# Minibinder mutations against a bacterial O-acetyl-ADP-ribose deacetylase

Target, O-acetyl-ADP-ribose deacetylase: MSNRGGGDHPKIQLVRGDITKQVVDAIVNAANSSLLGGGGVDGAIHRAAGPELVQHCRLLGGCQTGQAKVTPGFRLTARWIVHTVGPVWRGGTNGEPEQLASCYRESLARADEVGATSVAFPAISTGIFGYPIRAAAHIAVATVRTAATSVGVVRFVCFDDETWDAYESELDRP

Starting binder: NEKKREVMRLLKRMKKAAKKGDRRQEKLYRRLEDQFDDFENDDDGEDDEEEREDYFQFMIELLEALLEEMREE

Modelled complex:
Amino acid sequence: MSNRGGGDHPKIQLVRGDITKQVVDAIVNAANSSLLGGGGVDGAIHRAAGPELVQHCRLLGGCQTGQAKVTPGFRLTARWIVHTVGPVWRGGTNGEPEQLASCYRESLARADEVGATSVAFPAISTGIFGYPIRAAAHIAVATVRTAATSVGVVRFVCFDDETWDAYESELDRP
Amino acid sequence: NEKKREVMRLLKRMKKAAKKGDRRQEKLYRRLEDQFDDFENDDDGEDDEEEREDYFQFMIELLEALLEEMREE
């Protein structure tokens, strides 16, 4: 069987909203390397998923920058959570662009493994990790557009207007 | 909590480092402060001590990394 036509890459959606409320097969958590929770999106996901999530995460033994691990969604609408650890911004010459691209590729690979066909992403690394929003949005959109994945729909979920504007600009590019 | 106090000390250093009119660094400081406050204000009484210690250790390491980057500028 061969792949045919222009349907091999995900359809990309852009929404302003709360990632914990998305009706998708999997949501992606911008996690720290321990996987034991934190603030921001990570905190919101843990609160919405319930206390079983952190107990499950303890069994995973952490996650390296640029990698991803999957858990059940527990009390979330989404069936799965893909936890990924983005780079801390150190000026852009310490491998951060490749590590960030790896987060998107590895998360889609984890989604493929569990049969998820719709995946919602937050803006990875653009909060307290300091990644410049426009550069991060470029990597996110470019990586998803070229990803080899069975995921049919990728939804970028933006918390604020600045993030929305950056992603919209990238999606308007040919 | 000793790690909590270290986070607060590092946040104060971050504030001082950011105040030279660098808008990106000021915004980063504000995000750090807001997320730390949100974590502390989300007191449902059910976080265990290990989870709190892990978060504070993560914040210490993050703040040290960001401060190092700012000093090299």
């Amino acid at each position: 069987m061969s792949n045919r036509g222009g349907g091999d890459h995900p359809k990309i959606q852009l929404v302003r909203g709360d990632i914990t409320k998305q009706v998708v097969d999997a949501i992606v958590n911008a996690a720290n390397s321990s996987l034991l929770g934190g603030g921001g999106v990570d905190g919101a996901i843990h609160r919405a998923a319930g206390p079983e999530l952190v107990q499950h995460c303890r069994l995973l033994g952490g996650c390296q920058t640029g990698q991803a691990k999957v858990t059940p969604g527990f009390r979330l609408t989404a069936r799965w959570i893909v936890h990924t650890v983005g780079p801390v911004w150190r000026g852009g010459t310490n491998g951060e662009p490749e590590q960030l691209a790896s987060c998107y590729r590895e998360s889609l690979a984890r989604a493929d493994e569990v049969g998820a066909t719709s995946v919602a992403f937050p803006a990875i690394s653009t909060g307290i990790f300091g990644y410049p929003i426009r550069a991060a949005a470029h990597i996110a959109v470019a990586t998803v557009r070229t990803a080899a994945t069975s995921v049919g729909v990728v939804r970028f979920v933006c918390f604020d207007d600045e993030t929305w504007d950056a992603y919209e600009s990238e999606l308007d590019r040919p | 909590n000793e790690k909590k106090r270290e986070v607060m000390r590092l946040l104060k250093r971050m504030k001082k480092a950011a105040k030279k009119g660098d808008r990106r660094q000021e915004k980063l400081y504000r995000r750090l402060e807001d997320q730390f406050d949100d974590f502390e204000n989300d007191d449902d009484g059910e976080d265990d001590e290990e989870e709190r210690e892990d978060y504070f250790q993560f914040m210490i390491e993050l703040l040290e990394a960001l401060l190092e980057e700012m000093r090299e500028e």

All structures and outcomes here were predicted by computer, and no binding was measured.

## Helices 2 and 3 around the target's Ile128

Round 1 introduced R24K/L66I. Binder Arg24 had grazed target Trp89 and Gly130, while Leu66 lay lightly against target Val88, Trp89, Ile128 and Phe129. The variant ranked far worse than the starting design. It had no reliable predicted placement, which such faint original contacts did not explain.

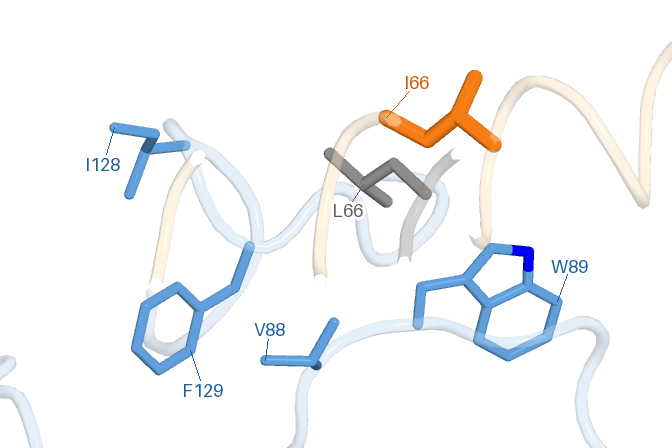
L66I beside target Val88, Trp89, Ile128 and Phe129, with the old side chain gray, the new one orange and target residues blue. Dashes in these pictures mark polar contacts in a single prediction; the discussion ignores those that don't recur across predictions.

Round 2 tried L32W/E50Q. Binder Leu32 had packed against target Ile128, and Glu50 had only brushed target Arg58. This pair ranked far worse. No dependable complex emerged; tryptophan may have been too bulky, although the lost glutamate charge could also have mattered.

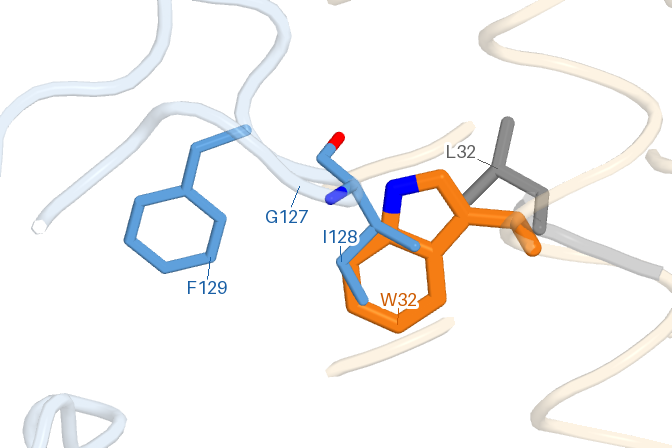
L32W, overlaid on the earlier pose, near target Gly127, Ile128 and Phe129.

K27R/L32M, in round 3, changed the binder lysine that formed a salt bridge with target Glu162 and the leucine against target Ile128. The design ranked worse. Arginine kept the bridge and methionine kept the packing, so the contacts offered no clear cause.

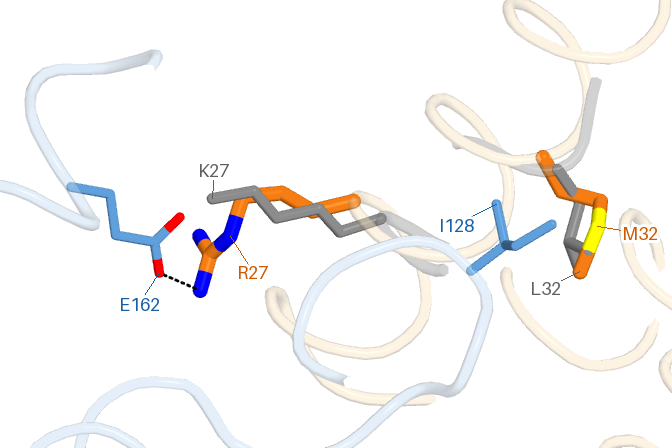
K27R/L32M with target Ile128 and Glu162.

Round 4, L32Y/L62G, replaced both binder leucines that rested on target Ile128; Leu62 also touched target Val88 and Phe129. The ranking was far worse. The binder's position became uncertain, plausibly because glycine removed hydrophobic packing and loosened helix 3, while tyrosine added bulk.

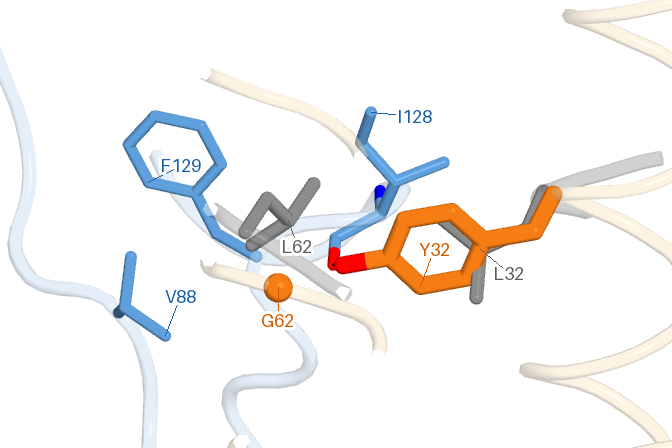
L32Y/L62G beside target Val88, Ile128 and Phe129.

## The target's arginines and hydrophobic patch

In round 5, D42L/E50Q removed binder Asp42, which packed and formed a salt bridge with target Arg47, and Glu50, at the fringe of target Arg58. It ranked far worse than the running best. No trustworthy pose was found. Both mutations took negative charge away from target arginines, but their effects could not be separated.

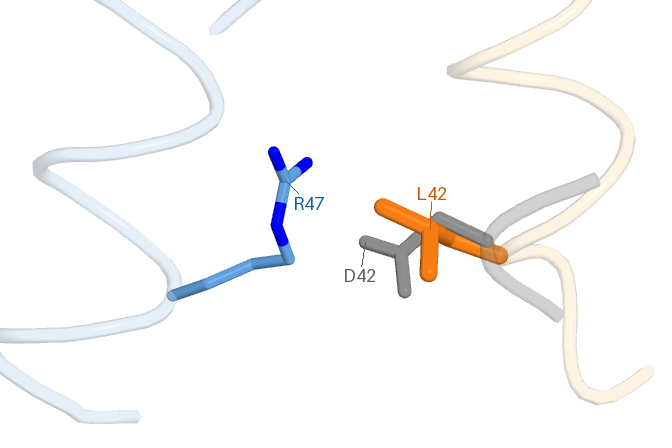
D42L next to target Arg47.

Round 6 made L28F/L32I, at binder leucines that both contacted target Ile128, with Leu28 also reaching target Gly130. The result ranked far worse. The replacements kept those partners, but the binder shifted. Its Lys27 lost the bridge to target Glu162, and its Arg31 left target Thr126 and Gly127 for Ile128. Side-chain shape probably mattered here, beyond hydrophobicity.

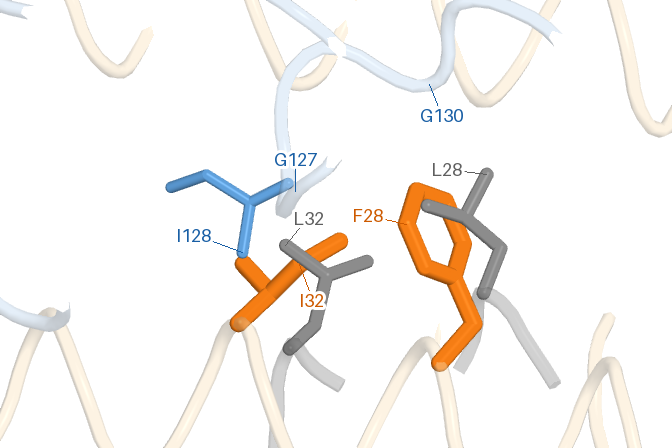
L28F/L32I with target Gly127, Ile128 and Gly130.

L28A/E51R followed in round 7. Binder Leu28 had rested on target Ile128 and Gly130; Glu51 had packed on target Val54 and paired with Arg58. The ranking stayed about level, and the pair was not kept. Ala28 made no lasting contact, while Arg51 hydrogen-bonded to the backbone of target Leu36. Binder Asp38 and Phe39 gained contacts around target Gly38, Gly40 and Arg47, perhaps offsetting the losses.

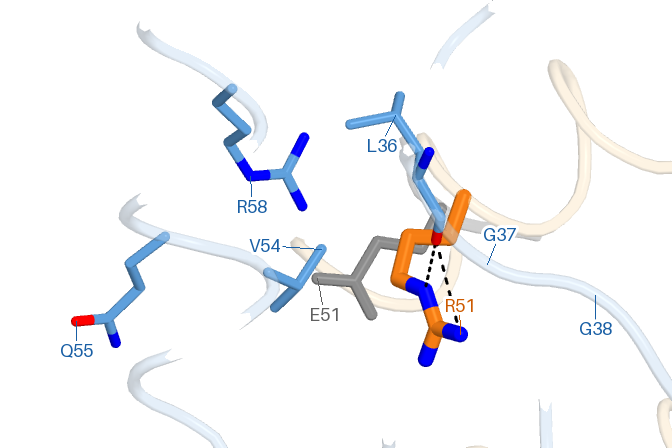
E51R among target Leu36, Gly37, Gly38, Val54, Gln55 and Arg58.

Round 8 tested D48T/E50Q. Binder Asp48 had formed a salt bridge with target Arg58, which Glu50 touched only slightly. This variant ranked far worse. Thr48 scarcely reached the arginine, Gln50 had no stable partner, and binder Asp54 lost target Ser34 and Leu36. Neutralizing both acids may have unsettled this edge of the interface.

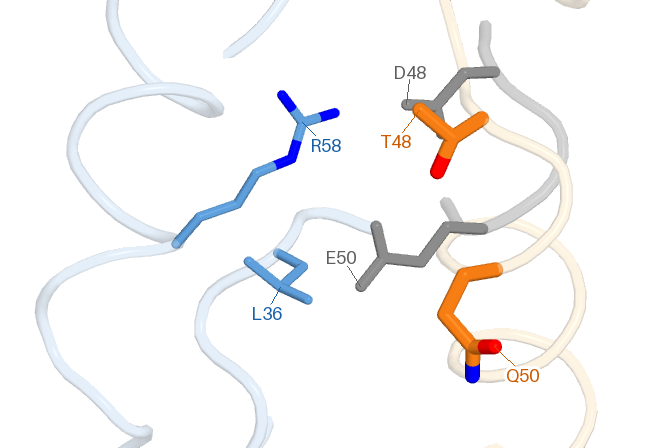
D48T/E50Q near target Leu36 and Arg58.

Round 9 brought D54L/L62E. Binder Asp54 had hydrogen-bonded to target Ser34 and packed on Leu36, while Leu62 sat against target Val88, Ile128 and Phe129. The design ranked far worse. It could not be placed with confidence, possibly because a carboxylate was costly to bury in that hydrophobic patch.

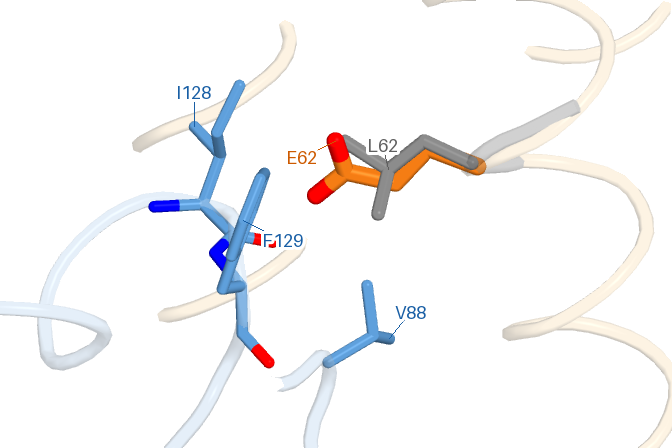
L62E, overlaid on the earlier pose, with target Val88, Ile128 and Phe129.

## The target's glycine-rich loop and its flanks

Round 10 introduced R31N/Q35Y. Binder Arg31 had hydrogen-bonded to the backbone of target Thr126, packed on Gly127 and paired with Glu162. Binder Gln35 had touched target Gly39, Gly40 and Ile128, with a hydrogen bond to the Gly40 backbone. The pair ranked better and became the running best. Asn31 made only glancing contacts, but Tyr35 extended the packing to target Gly38 and hydrogen-bonded to the Gly39 backbone. Binder Lys27 gained a bridge to target Asp160, and binder Asp38 engaged target Gly39 and Gly40. A flat ring likely suited the exposed glycine backbone, though neither mutation was tested alone.

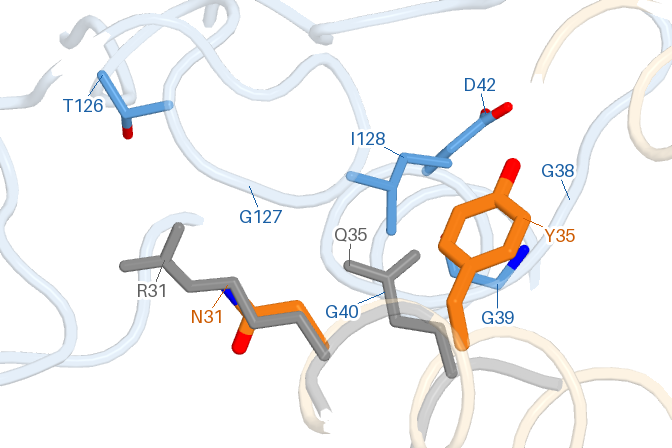
R31N/Q35Y with target Gly38, Gly39, Gly40, Asp42, Thr126, Gly127 and Ile128.

On that background, round 11 added D47L/Y55F. Binder Asp47, in the loop, had no consistent partner, and Tyr55 packed on target Gly38. The combination ranked better and took over as the running best. Leu47 packed on target Leu36, while Phe55 only skimmed target Gly37 and Gly38. Binder Glu46 gained target Pro51, Val54 and Gln55, although Asp54 lost its hydrogen bond to target Ser34. The new leucine may have anchored the loop, but its share of the gain was unknown.

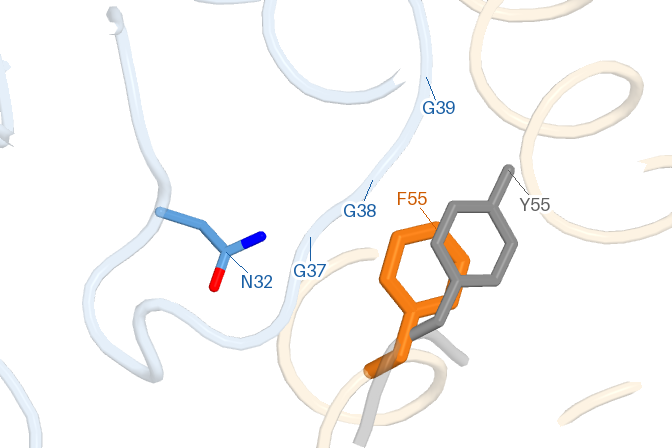
Y55F beside target Asn32, Gly37, Gly38 and Gly39.

Round 12, D42E/L62K, altered the binder aspartate paired with target Arg47 and the leucine on target Val88, Ile128 and Phe129. Against the running best, it ranked far worse. Glu42 touched the arginine without a salt bridge. Lys62 retained the packing and hydrogen-bonded to the backbone of target Ile128 and Phe129, but this probably did not repay burying a charge.

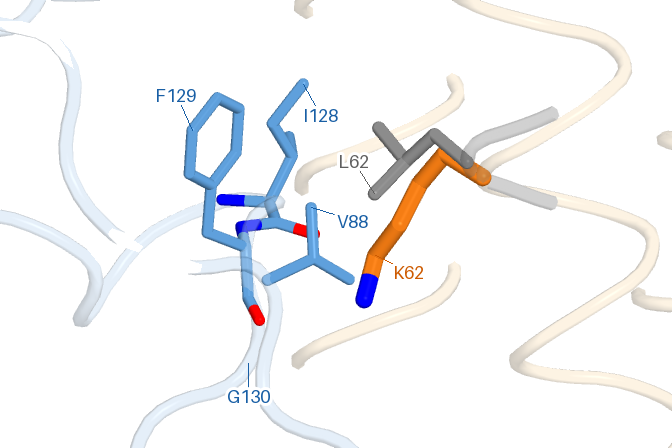
L62K with target Val88, Ile128, Phe129 and Gly130.

In round 13, D42Y/F58E replaced binder Asp42, the partner of target Arg47, and Phe58, which packed on target Asn32, Ile128 and Phe129. The ranking hardly moved, and the running best stood. Tyr42 lay against the arginine, and binder Asp38 picked up the salt bridge, perhaps compensating. Glu58 merely brushed target Asn32, Ser33 and Ser34; the contacts did not explain why losing the ring was tolerated.

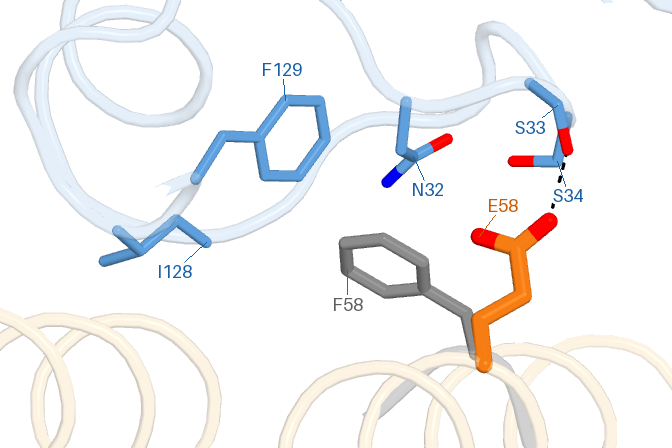
F58E near target Asn32, Ser33, Ser34, Ile128 and Phe129.

Round 14 tried Y35M/L47E. Binder Tyr35 had covered target Gly38, Gly39 and Ile128, and Leu47 had rested on target Leu36. This design ranked far worse. No convincing pose remained, consistent with the ring, the loop leucine or both helping to seat the binder.

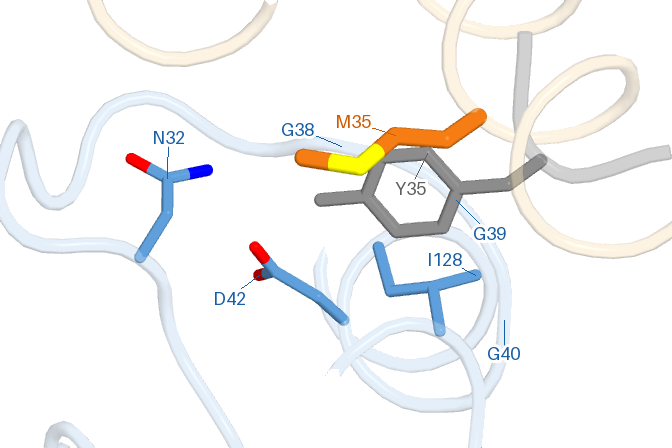
Y35M with target Asn32, Gly38, Gly39, Gly40, Asp42 and Ile128.

Round 15 combined D38E/D42Y. Binder Asp38 had packed on target Gly39 and hydrogen-bonded to the Gly40 backbone, while Asp42 paired with target Arg47. The variant ranked about the same and was not adopted. Glu38 preserved the hydrogen bond and Tyr42 again packed on the arginine, suggesting that the original salt bridge was replaceable.

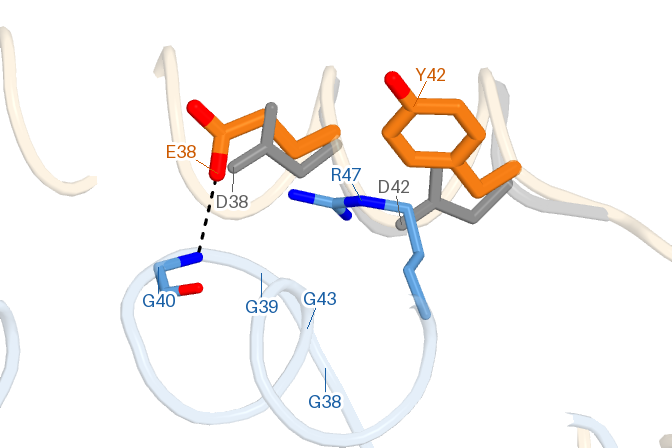
D38E/D42Y beside target Gly38, Gly39, Gly40, Gly43 and Arg47.

## The whole interface

The best design overall came from round 11 and carried R31N/Q35Y/D47L/Y55F. It ranked far better than the start, with a confidently predicted interface.

Final binder: NEKKREVMRLLKRMKKAAKKGDRRQEKLYRNLEDYFDDFENDDDGELDEEEREDFFQFMIELLEALLEEMREE

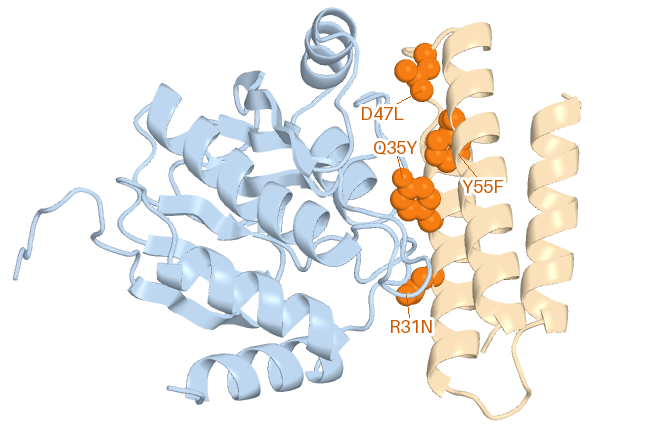
The final complex, with the target pale blue, the binder pale orange and side chains differing from the start as orange spheres.

The predictions favored leucine at binder positions 32 and 62, against target Ile128 and the adjoining Val88 and Phe129. They also favored tyrosine at binder position 35, over the target's glycine-rich loop, and leucine at 47, against target Leu36. Around these, binder Lys27 paired with target Asp160 and Glu162, and an acidic binder loop faced target Arg58. Binder position 42 accepted aspartate or tyrosine against target Arg47, while the side chains of binder Leu28, Glu51 and Phe58 were replaceable in the pairs tried.

The predictions argued against glycine or a charge at binder position 62, larger or differently branched residues at 32, and neutralizing binder Asp48 and Glu50; every variant containing E50Q ranked far worse. Because mutations always came in pairs, each of these single-position preferences remained an inference.